Predicted effects of substitutions in a nanobody directed at the septum-site protein MinC

The target is the probable septum site-determining protein MinC from Tepidanaerobacter syntrophicus, possibly one domain of it. MinC proteins help bacteria place their division site by restraining assembly of the division protein FtsZ.

Target sequence: MKNDPVVIKGTKEGISIILDDSLEFDDLQKALYEKLKNSRNFFSGGNVRIQAKNRNLSNEEYEKLQKLFTDFGMNLQEASSPKTMIFPKPNKSRVLLLKKTIRSGQKIAYNGSVVILGDANPGSEIIAAGDILVMGTLRGMAHAGADGDSSAVVTAFRLKPTQLRIAGVIARPPEEREDGPLFPEIARLKNNVIVIEPL

The binder is a nanobody, a single antibody domain that reaches its target mainly through three loops, CDR1, CDR2 and CDR3. Residues are numbered sequentially along each chain shown.

Starting design: QVQLVESGGGLVQAGGSLRLSCAASGFGVVFLIMHWYRQAPGKEREWVAAIILENGATHYADSVKGRFTISRDNAKNTVYLQMNSLKPEDTAVYYCNVIAINPRGRLLIYWGQGTQVTVSS

Backbone model:
Amino acid sequence: MKNDPVVIKGTKEGISIILDDSLEFDDLQKALYEKLKNSRNFFSGGNVRIQAKNRNLSNEEYEKLQKLFTDFGMNLQEASSPKTMIFPKPNKSRVLLLKKTIRSGQKIAYNGSVVILGDANPGSEIIAAGDILVMGTLRGMAHAGADGDSSAVVTAFRLKPTQLRIAGVIARPPEEREDGPLFPEIARLKNNVIVIEPL
Amino acid sequence: QVQLVESGGGLVQAGGSLRLSCAASGFGVVFLIMHWYRQAPGKEREWVAAIILENGATHYADSVKGRFTISRDNAKNTVYLQMNSLKPEDTAVYYCNVIAINPRGRLLIYWGQGTQVTVSS
């Protein structure tokens, strides 16, 4: 039997929908529609998360899925990665201050804001439910507002990331910006687009 | 709320010196990093220097290295910009900027009103 292109699982937090990485988005959307149509009464009113291991949804694709779920009476949550460490249980502190450089292969995940007193090297990953401040050069991946806070920001002394994410929105800098500006910058979400501005 | 007050600007001859001050005050925030920026007439705002308040580490724009020194007095929540060997190109309004964090873990960015520095030939 072939695997289903769309797998629906119940969890304590709601419904998790696992998408096949190999299908084109249009085919995936059709498969999801048929699955929801055939199960309409079962899922109505539920919160939904999408899990896709190696698939990144564009803003347009995300909006299409959000509309589809809304048409079936469901509330689409921000996309999540099945490999991403779910944030630890909520803690009492809202800020993690690390007085070190984050090296290649190191991953920081925190249910709050992250402040790095140092650099973040290529191959590093910083994931925060809140804001991210690097008091140095950010050269890795940074994901602020990782549980859906679209007001979160990423700022650094030198903002040269390999990838930025704010809430569910992903951006990569143009490759010609390797030298980048020699001044502090801030990234924030404006109209569902990540905008990088001088600080 | 946070307030930044710059002072120490003025008119000086080329080659001279000035010392700028930025006094920060605020309830319910922790100040993390303070910057100096400048803006010449008709130009975009330009970053000049920064100091990390926790450990005193400093950073400078290439155009001012060796001439300008940023320093702090944490007891007064004040940073200084000592400007030596001033050039007419240094003429600008100088702004203090601070990044702070509130009890909710949110980063906050504040600007001062600016102080004029004029360097004459």

No binding was measured here: the structures and the effects described are both output of a structure prediction model. In the modelled complex, the nanobody sits on a largely nonpolar face of the target, built from strand residues such as Val95, Leu117, Leu133 and Met135 and flanked by loop residues including Phe157, Phe183, Pro184 and Leu199. In CDR1, binder Leu32 rests on Met135 and His35 on Pro184. In CDR2, Ala50 and His59 meet Phe157, Ile52 covers Leu117 and Met135, and Glu54 forms a salt bridge with Lys99 while touching Leu117. CDR3 contributes most: Ile99 contacts Leu133 and Leu199, Ile101 contacts Val95, and Ile109 contacts Leu199. The backbones of Gly105 and Leu107 hydrogen-bond to Ser113 and Asp131, the Leu107 side chain lies against Asp131 and Leu133, and Arg106 forms salt bridges with Asp131 and Asp149. From the framework, the Tyr37 side chain hydrogen-bonds to the backbone of Leu199, and Trp47 covers Phe157, Phe183 and Pro184. This design is the first template; a mutant replaces it only if predicted to bind better.

Affinity of the binder for the target following leucine 32 to isoleucine and alanine 50 to valine, with the starting design as reference, is predicted to decrease by a large margin. In the template, Leu32 (CDR1) contacts Met135 and Ala50 (CDR2) contacts Phe157. The model finds no reliable placement for the mutant, so neither new contact can be read. Both replacements stay nonpolar, which suggests that shape matters here more than polarity, but the two effects cannot be separated. The template is unchanged.

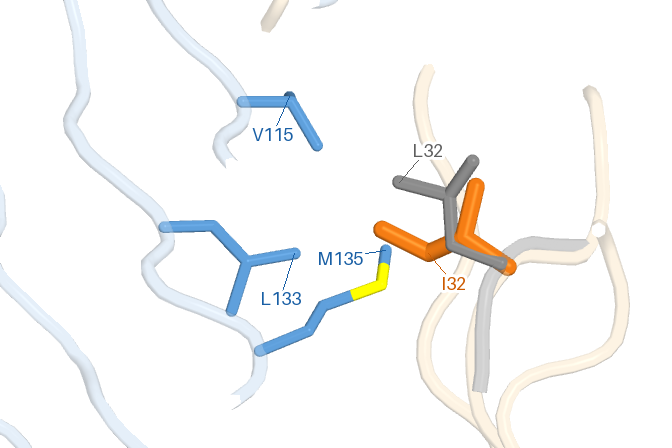
Leucine 32 to isoleucine, laid onto the template's pose, with target residues Val115, Leu133 and Met135; the old side chain is gray, the new one orange and the target blue. These views use one predicted model apiece and draw its polar contacts as dashes; only those that persist from model to model count as bonds in the text.

The short version for isoleucine 33 to valine, asparagine 97 to proline and isoleucine 101 to methionine: likely much worse binding. Ile33 (CDR1) and Asn97 (CDR3) make only light contact with Phe157 and Leu199, whereas Ile101 (CDR3) sits firmly against Val95. The mutant's binding mode is not predicted with confidence. Proline restricts the backbone and may disturb CDR3, though no single substitution can be held responsible. The starting design remains the template.

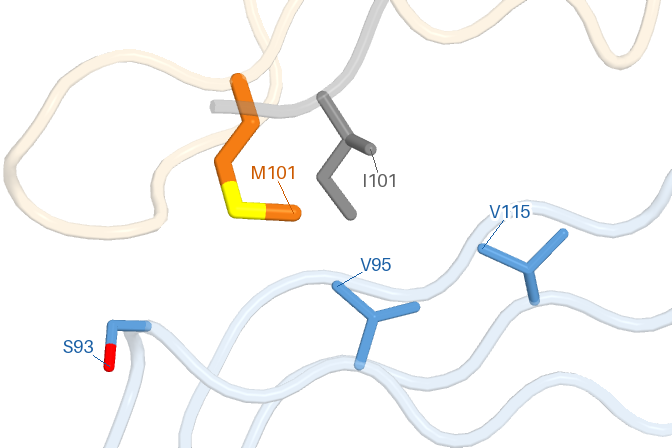
Isoleucine 101 to methionine, with target residues Ser93, Val95 and Val115.

Isoleucine 109 to valine binding outlook: likely negative. Position 109 lies late in CDR3, where isoleucine packs against Leu199 of the target. Valine keeps that contact, yet the predicted pose shifts. Valine is smaller by one carbon and may fill the space less well, but the contacts themselves do not account for the loss. The template carries forward with Ile109.

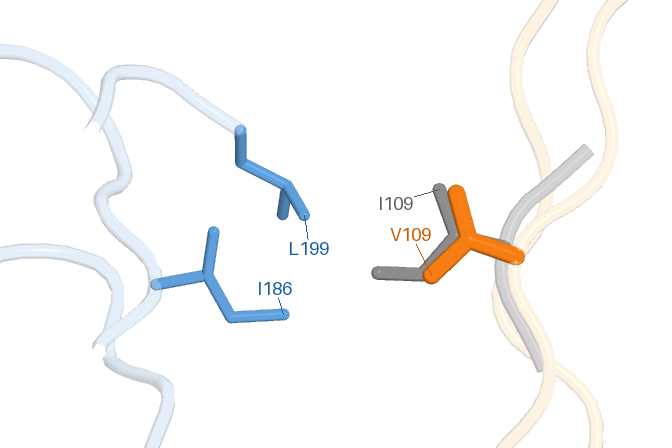
Isoleucine 109 to valine, with target residues Ile186 and Leu199.

Affinity of the binder for the target following leucine 32 to tyrosine, glycine 105 to methionine and leucine 107 to valine, with the same template as reference, is predicted to decrease strongly. Before the change, Leu32 covers Met135, the Gly105 backbone hydrogen-bonds to Ser113, and Leu107 pairs a backbone hydrogen bond to Asp131 with side-chain contact to Asp131 and Leu133. None of these can be traced in the mutant, whose pose is uncertain. Methionine places a long side chain where glycine has none, a plausible source of crowding, but the three effects remain entangled. The mutant is not adopted.

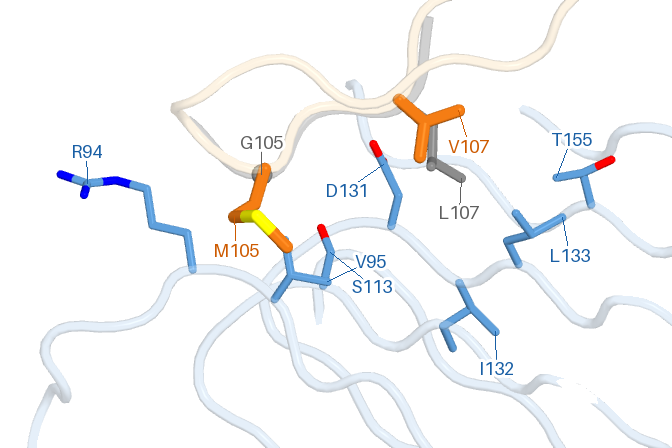
Leucine 107 to valine and glycine 105 to methionine, laid onto the template's pose, with target residues including Ser113, Asp131 and Leu133.

The short version for isoleucine 99 to tyrosine, arginine 104 to tryptophan and leucine 107 to histidine: likely much worse binding. All three positions are in CDR3. Ile99 bridges Leu133 and Leu199, Arg104 only grazes Arg94, and Leu107 contacts Asp131 and Leu133. The model does not settle on a pose for the mutant. Histidine is more polar than leucine and probably suits the nonpolar surface of Leu133 less well, although the other two changes may contribute. The starting design is retained.

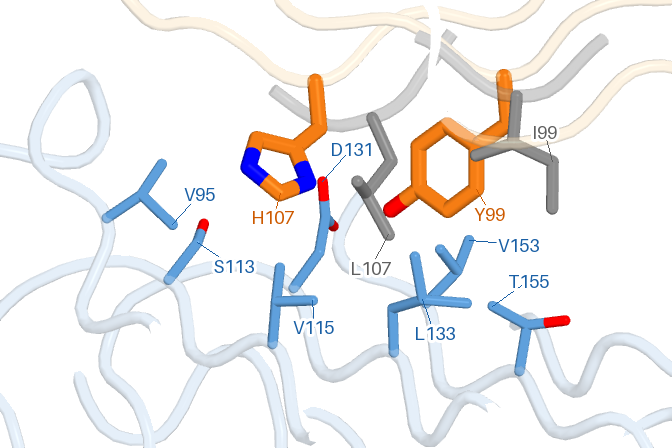
Leucine 107 to histidine and isoleucine 99 to tyrosine, with target residues including Leu133, Val153 and Thr155.

Glycine 105 to alanine binding outlook: likely strongly negative. This single substitution isolates a CDR3 position whose backbone hydrogen-bonds to Ser113 of the target. With alanine, no dependable pose emerges, so the fate of that bond is unknown. Alanine adds just one methyl group, which suggests that there is little room for any side chain here. Gly105 stays in the template.

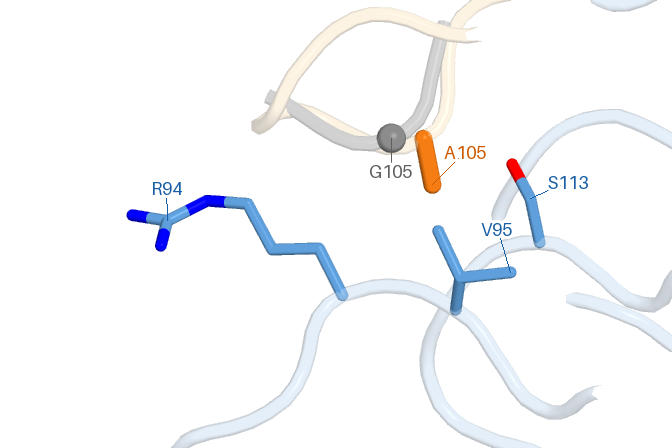
Glycine 105 to alanine, laid onto the template's pose, with target residues Arg94, Val95 and Ser113.

Affinity of the binder for the target following proline 103 to aspartate, glycine 105 to serine and leucine 107 to arginine, with the unchanged template as reference, is predicted to decrease by a wide margin. Pro103 touches Arg94 only lightly; Gly105 and Leu107 supply the backbone hydrogen bonds to Ser113 and Asp131. The mutant cannot be placed reliably. Arginine brings charge to a position that otherwise rests partly on nonpolar Leu133, a likely mismatch, but the combined change does not show which substitution costs most. The template stands.

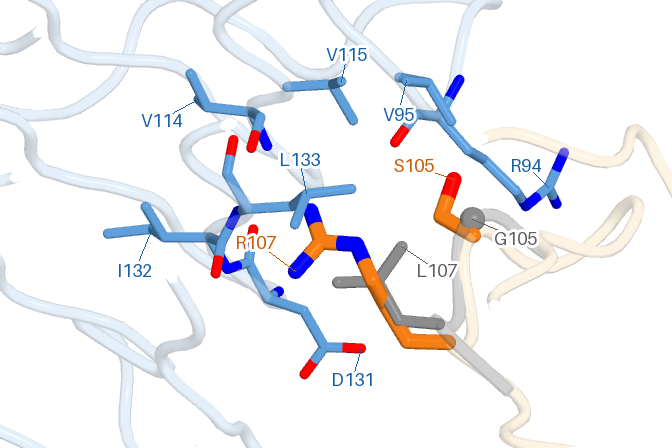
Leucine 107 to arginine and glycine 105 to serine, laid onto the template's pose, with target residues including Arg94, Asp131 and Leu133.

The short version for leucine 107 to tyrosine: likely much worse binding. Here position 107 is tested alone. Leucine contacts Asp131 and Leu133 while its backbone hydrogen-bonds to Asp131; for tyrosine, the model offers no trustworthy pose. The larger aromatic ring probably does not fit the space that leucine occupies. Leu107 is kept.

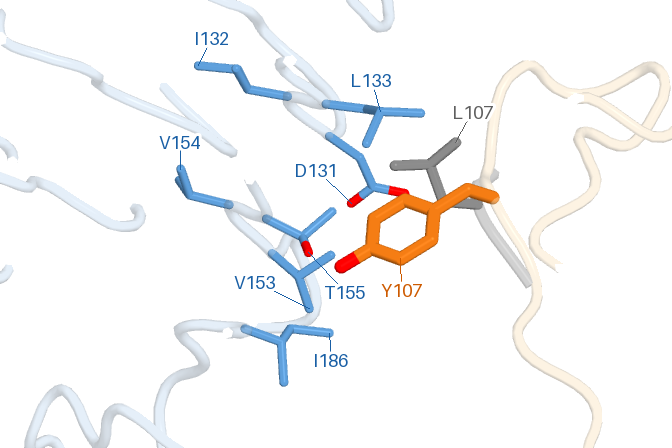
Leucine 107 to tyrosine, laid onto the template's pose, with target residues including Asp131, Leu133 and Val153.

Binding outlook for isoleucine 52 to valine, arginine 106 to glycine and isoleucine 109 to tyrosine: likely negative. Val52 (CDR2) keeps the contact with Leu117 but loses Met135. In CDR3, Gly106 has no lasting target contact in place of the salt bridges to Asp131 and Asp149, and Tyr109 only skims Val153, Thr155 and Leu199. The pose shifts, and contacts from Leu32 to Met135, from His35 to Pro184 and from the Gly105 backbone to Ser113 disappear. Removing a positive charge that faces two aspartates is a reasonable partial explanation, but the substitutions are not separated. The starting design is still the template.

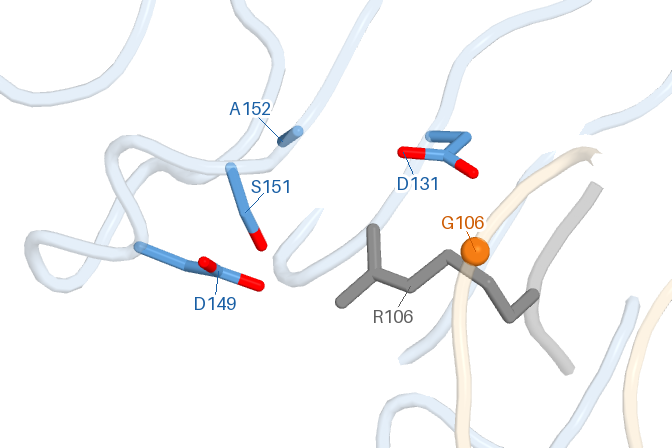
Arginine 106 to glycine, with target residues Asp131, Asp149, Ser151 and Ala152.

Affinity of the binder for the target following isoleucine 52 to phenylalanine, with the starting design as reference, is predicted to decrease greatly. In CDR2, Ile52 lies against Leu117 and Met135. Phenylalanine is also nonpolar, yet its predicted placement is unreliable. Since hydrophobic character is retained, the bulk of the ring is the likelier problem. Ile52 remains in the template.

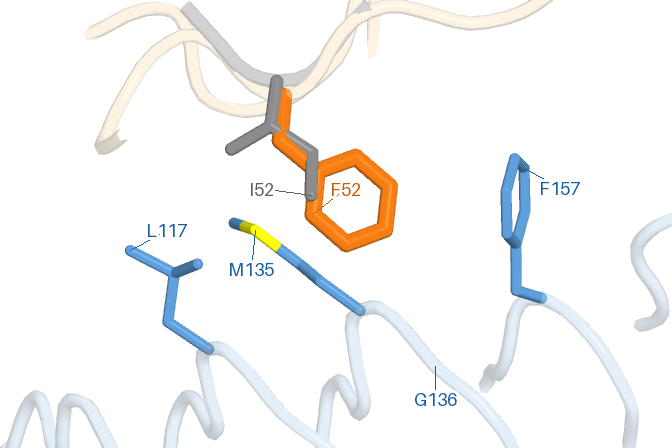
Isoleucine 52 to phenylalanine, laid onto the template's pose, with target residues Leu117, Met135, Gly136 and Phe157.

The short version for leucine 32 to glycine, asparagine 55 to serine and leucine 107 to asparagine: likely much worse binding. Leu32 covers Met135, Asn55 (CDR2) brushes Leu117, and Leu107 contacts Asp131 and Leu133. No firm pose is available for comparison. Glycine and asparagine both remove nonpolar side chains from a nonpolar face, which may weaken the fit, but their shares cannot be divided. The template does not change.

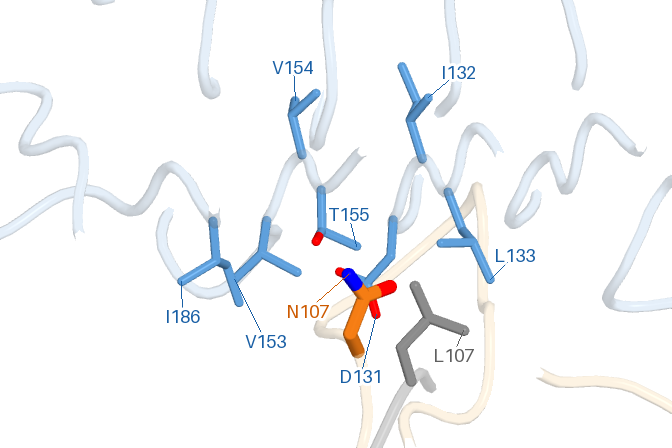
Leucine 107 to asparagine, laid onto the template's pose, with target residues including Asp131, Leu133 and Val153.

Binding outlook for glutamate 54 to leucine, alanine 57 to lysine and alanine 100 to leucine: likely positive. At position 54 in CDR2, the salt bridge to Lys99 gives way to packing against Leu97, Leu117 and Met135. Positions 57 (CDR2) and 100 (CDR3) have no lasting target contact before or after, and Arg106 loses its packing against Asp131. Leucine plausibly suits this nonpolar patch better than a charged side chain, but the joint change does not prove that position 54 is responsible. This mutant becomes the new template.

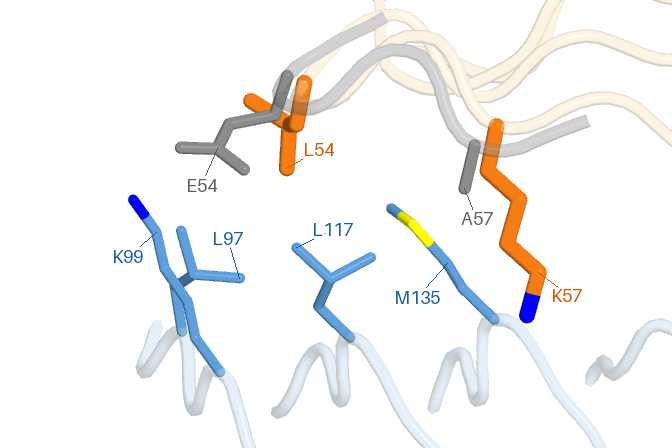
Glutamate 54 to leucine and alanine 57 to lysine, with target residues Leu97, Lys99, Leu117 and Met135.

Affinity of the binder for the target following isoleucine 99 to leucine, with the new template as reference, is predicted to be maintained. Ile99 now packs on Leu199 alone; Leu99 packs on Leu133 instead, while Leu32 gives up its own contact with Leu133. The two side chains are equal in size and both nonpolar, consistent with a near-even exchange. The substitution is not carried forward.

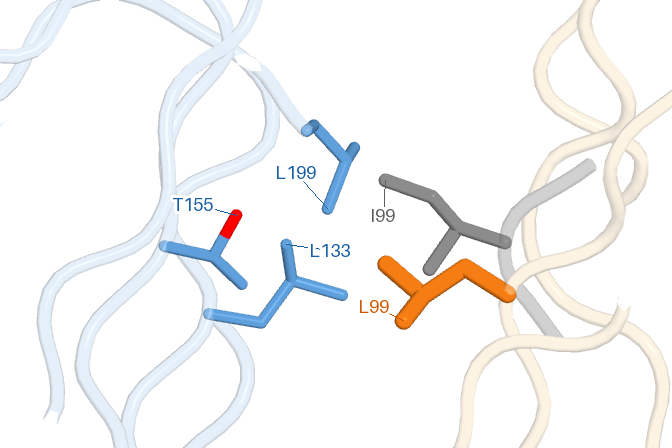
Isoleucine 99 to leucine, with target residues Leu133, Thr155 and Leu199.

The short version for isoleucine 99 to leucine combined with isoleucine 109 to valine: likely better binding. Leu99 again exchanges Leu199 for Leu133, and Leu32 again loses Leu133. Val109 touches Leu199 only lightly, but Leu107 gains packing against Val153. The smaller valine may let neighboring residues settle differently, though the contacts explain the gain only in part. Leucine 99 alone is neutral on this template, and valine 109 alone is unfavorable on the starting design, so the benefit appears to depend on context. The double mutant becomes the template.

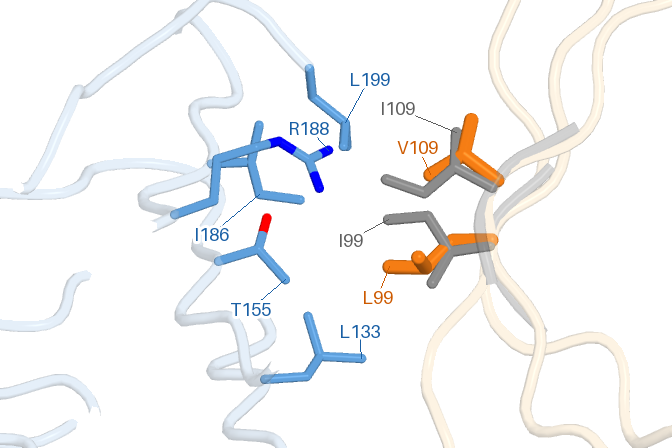
Isoleucine 99 to leucine and isoleucine 109 to valine, with target residues including Leu133, Ile186 and Leu199.

Leucine 54 to glutamine binding outlook: likely strongly negative. In the current template, Leu54 packs on Leu117. Glutamine leaves the model without a confident arrangement. As a polar, uncharged side chain, it can neither restore glutamate's salt bridge to Lys99 nor match leucine's nonpolar character. Leu54 is retained.

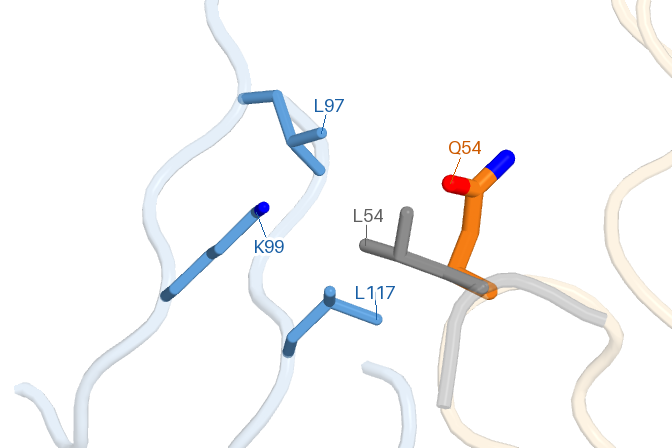
Leucine 54 to glutamine, with target residues Leu97, Lys99 and Leu117.

Affinity of the binder for the target following alanine 50 to tyrosine and arginine 106 to threonine, with the current template as reference, is predicted to decrease severely. Ala50 meets Phe157, and Arg106 holds salt bridges with Asp131 and Asp149. The mutant's pose is too uncertain to interpret. Threonine has no charge with which to answer the two aspartates, a probable cost, but the much larger tyrosine at position 50 could matter as well. The template is unaltered.

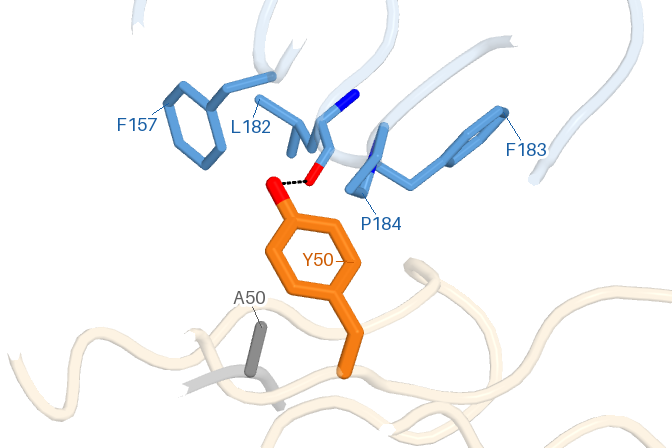
Alanine 50 to tyrosine, with target residues Phe157, Leu182, Phe183 and Pro184.

The short version for isoleucine 101 to leucine: likely better binding. This CDR3 residue packs against Val95 both before and after, while Arg106 regains packing against Asp131 alongside its salt bridges. Leucine has the same size as isoleucine but a different branching pattern, which may seat the loop slightly differently; the contacts do not fully explain the gain. The mutant is adopted.

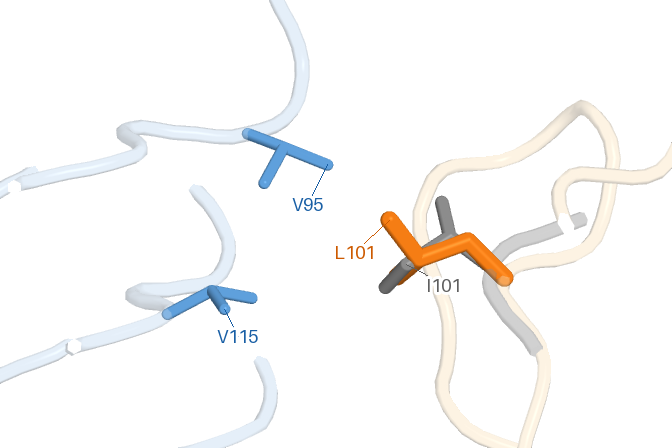
Isoleucine 101 to leucine, with target residues Val95 and Val115.

This last mutant is the best design overall, and it is predicted to bind far better than the starting design. It carries Leu54, Lys57, Leu99, Leu100, Leu101 and Val109.

Final design: QVQLVESGGGLVQAGGSLRLSCAASGFGVVFLIMHWYRQAPGKEREWVAAIILLNGKTHYADSVKGRFTISRDNAKNTVYLQMNSLKPEDTAVYYCNVLLLNPRGRLLVYWGQGTQVTVSS

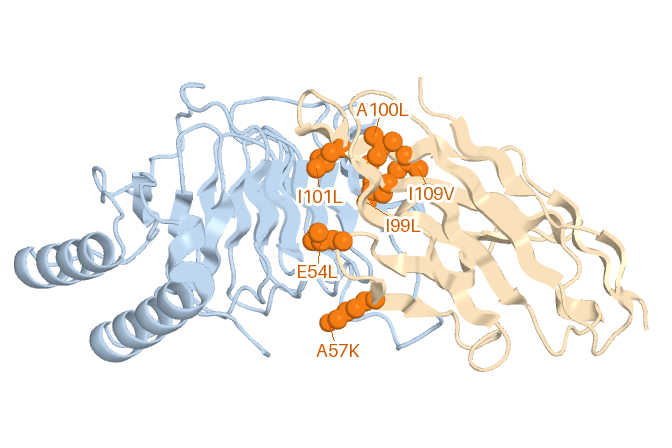
The whole final complex, with the target in pale blue, the binder in pale orange and the side chains that differ from the starting design as orange spheres.

Taken together, the predictions favor a binder that covers the target's nonpolar face with closely fitted aliphatic side chains and keeps a positive charge at its edge. The clearest evidence comes from single substitutions. Position 105 favors glycine, since even alanine is unfavorable. Position 107 favors leucine against Asp131 and Leu133: tyrosine fails alone, and valine, histidine, arginine and asparagine do poorly in combinations. Position 52 favors isoleucine over bulky phenylalanine, and position 54 favors leucine over glutamine beside Leu117. At position 101, leucine is preferred to isoleucine against Val95.

Other lessons are less certain. Leucine at 99 and valine at 109 are favored together, not shown to help separately. Arginine at 106 is probably valuable opposite Asp131 and Asp149, but its replacements are tested only alongside other changes. The same caution applies to Leu32 near Met135 and Ala50 near Phe157, where every combination that alters them is unfavorable. His35, Tyr37, Trp47 and His59 also line the modelled interface but are never varied, so their requirements remain open. What the predictions advise against is added bulk at positions 52, 105 and 107, and polar side chains where Leu54 and Leu107 meet the nonpolar surface.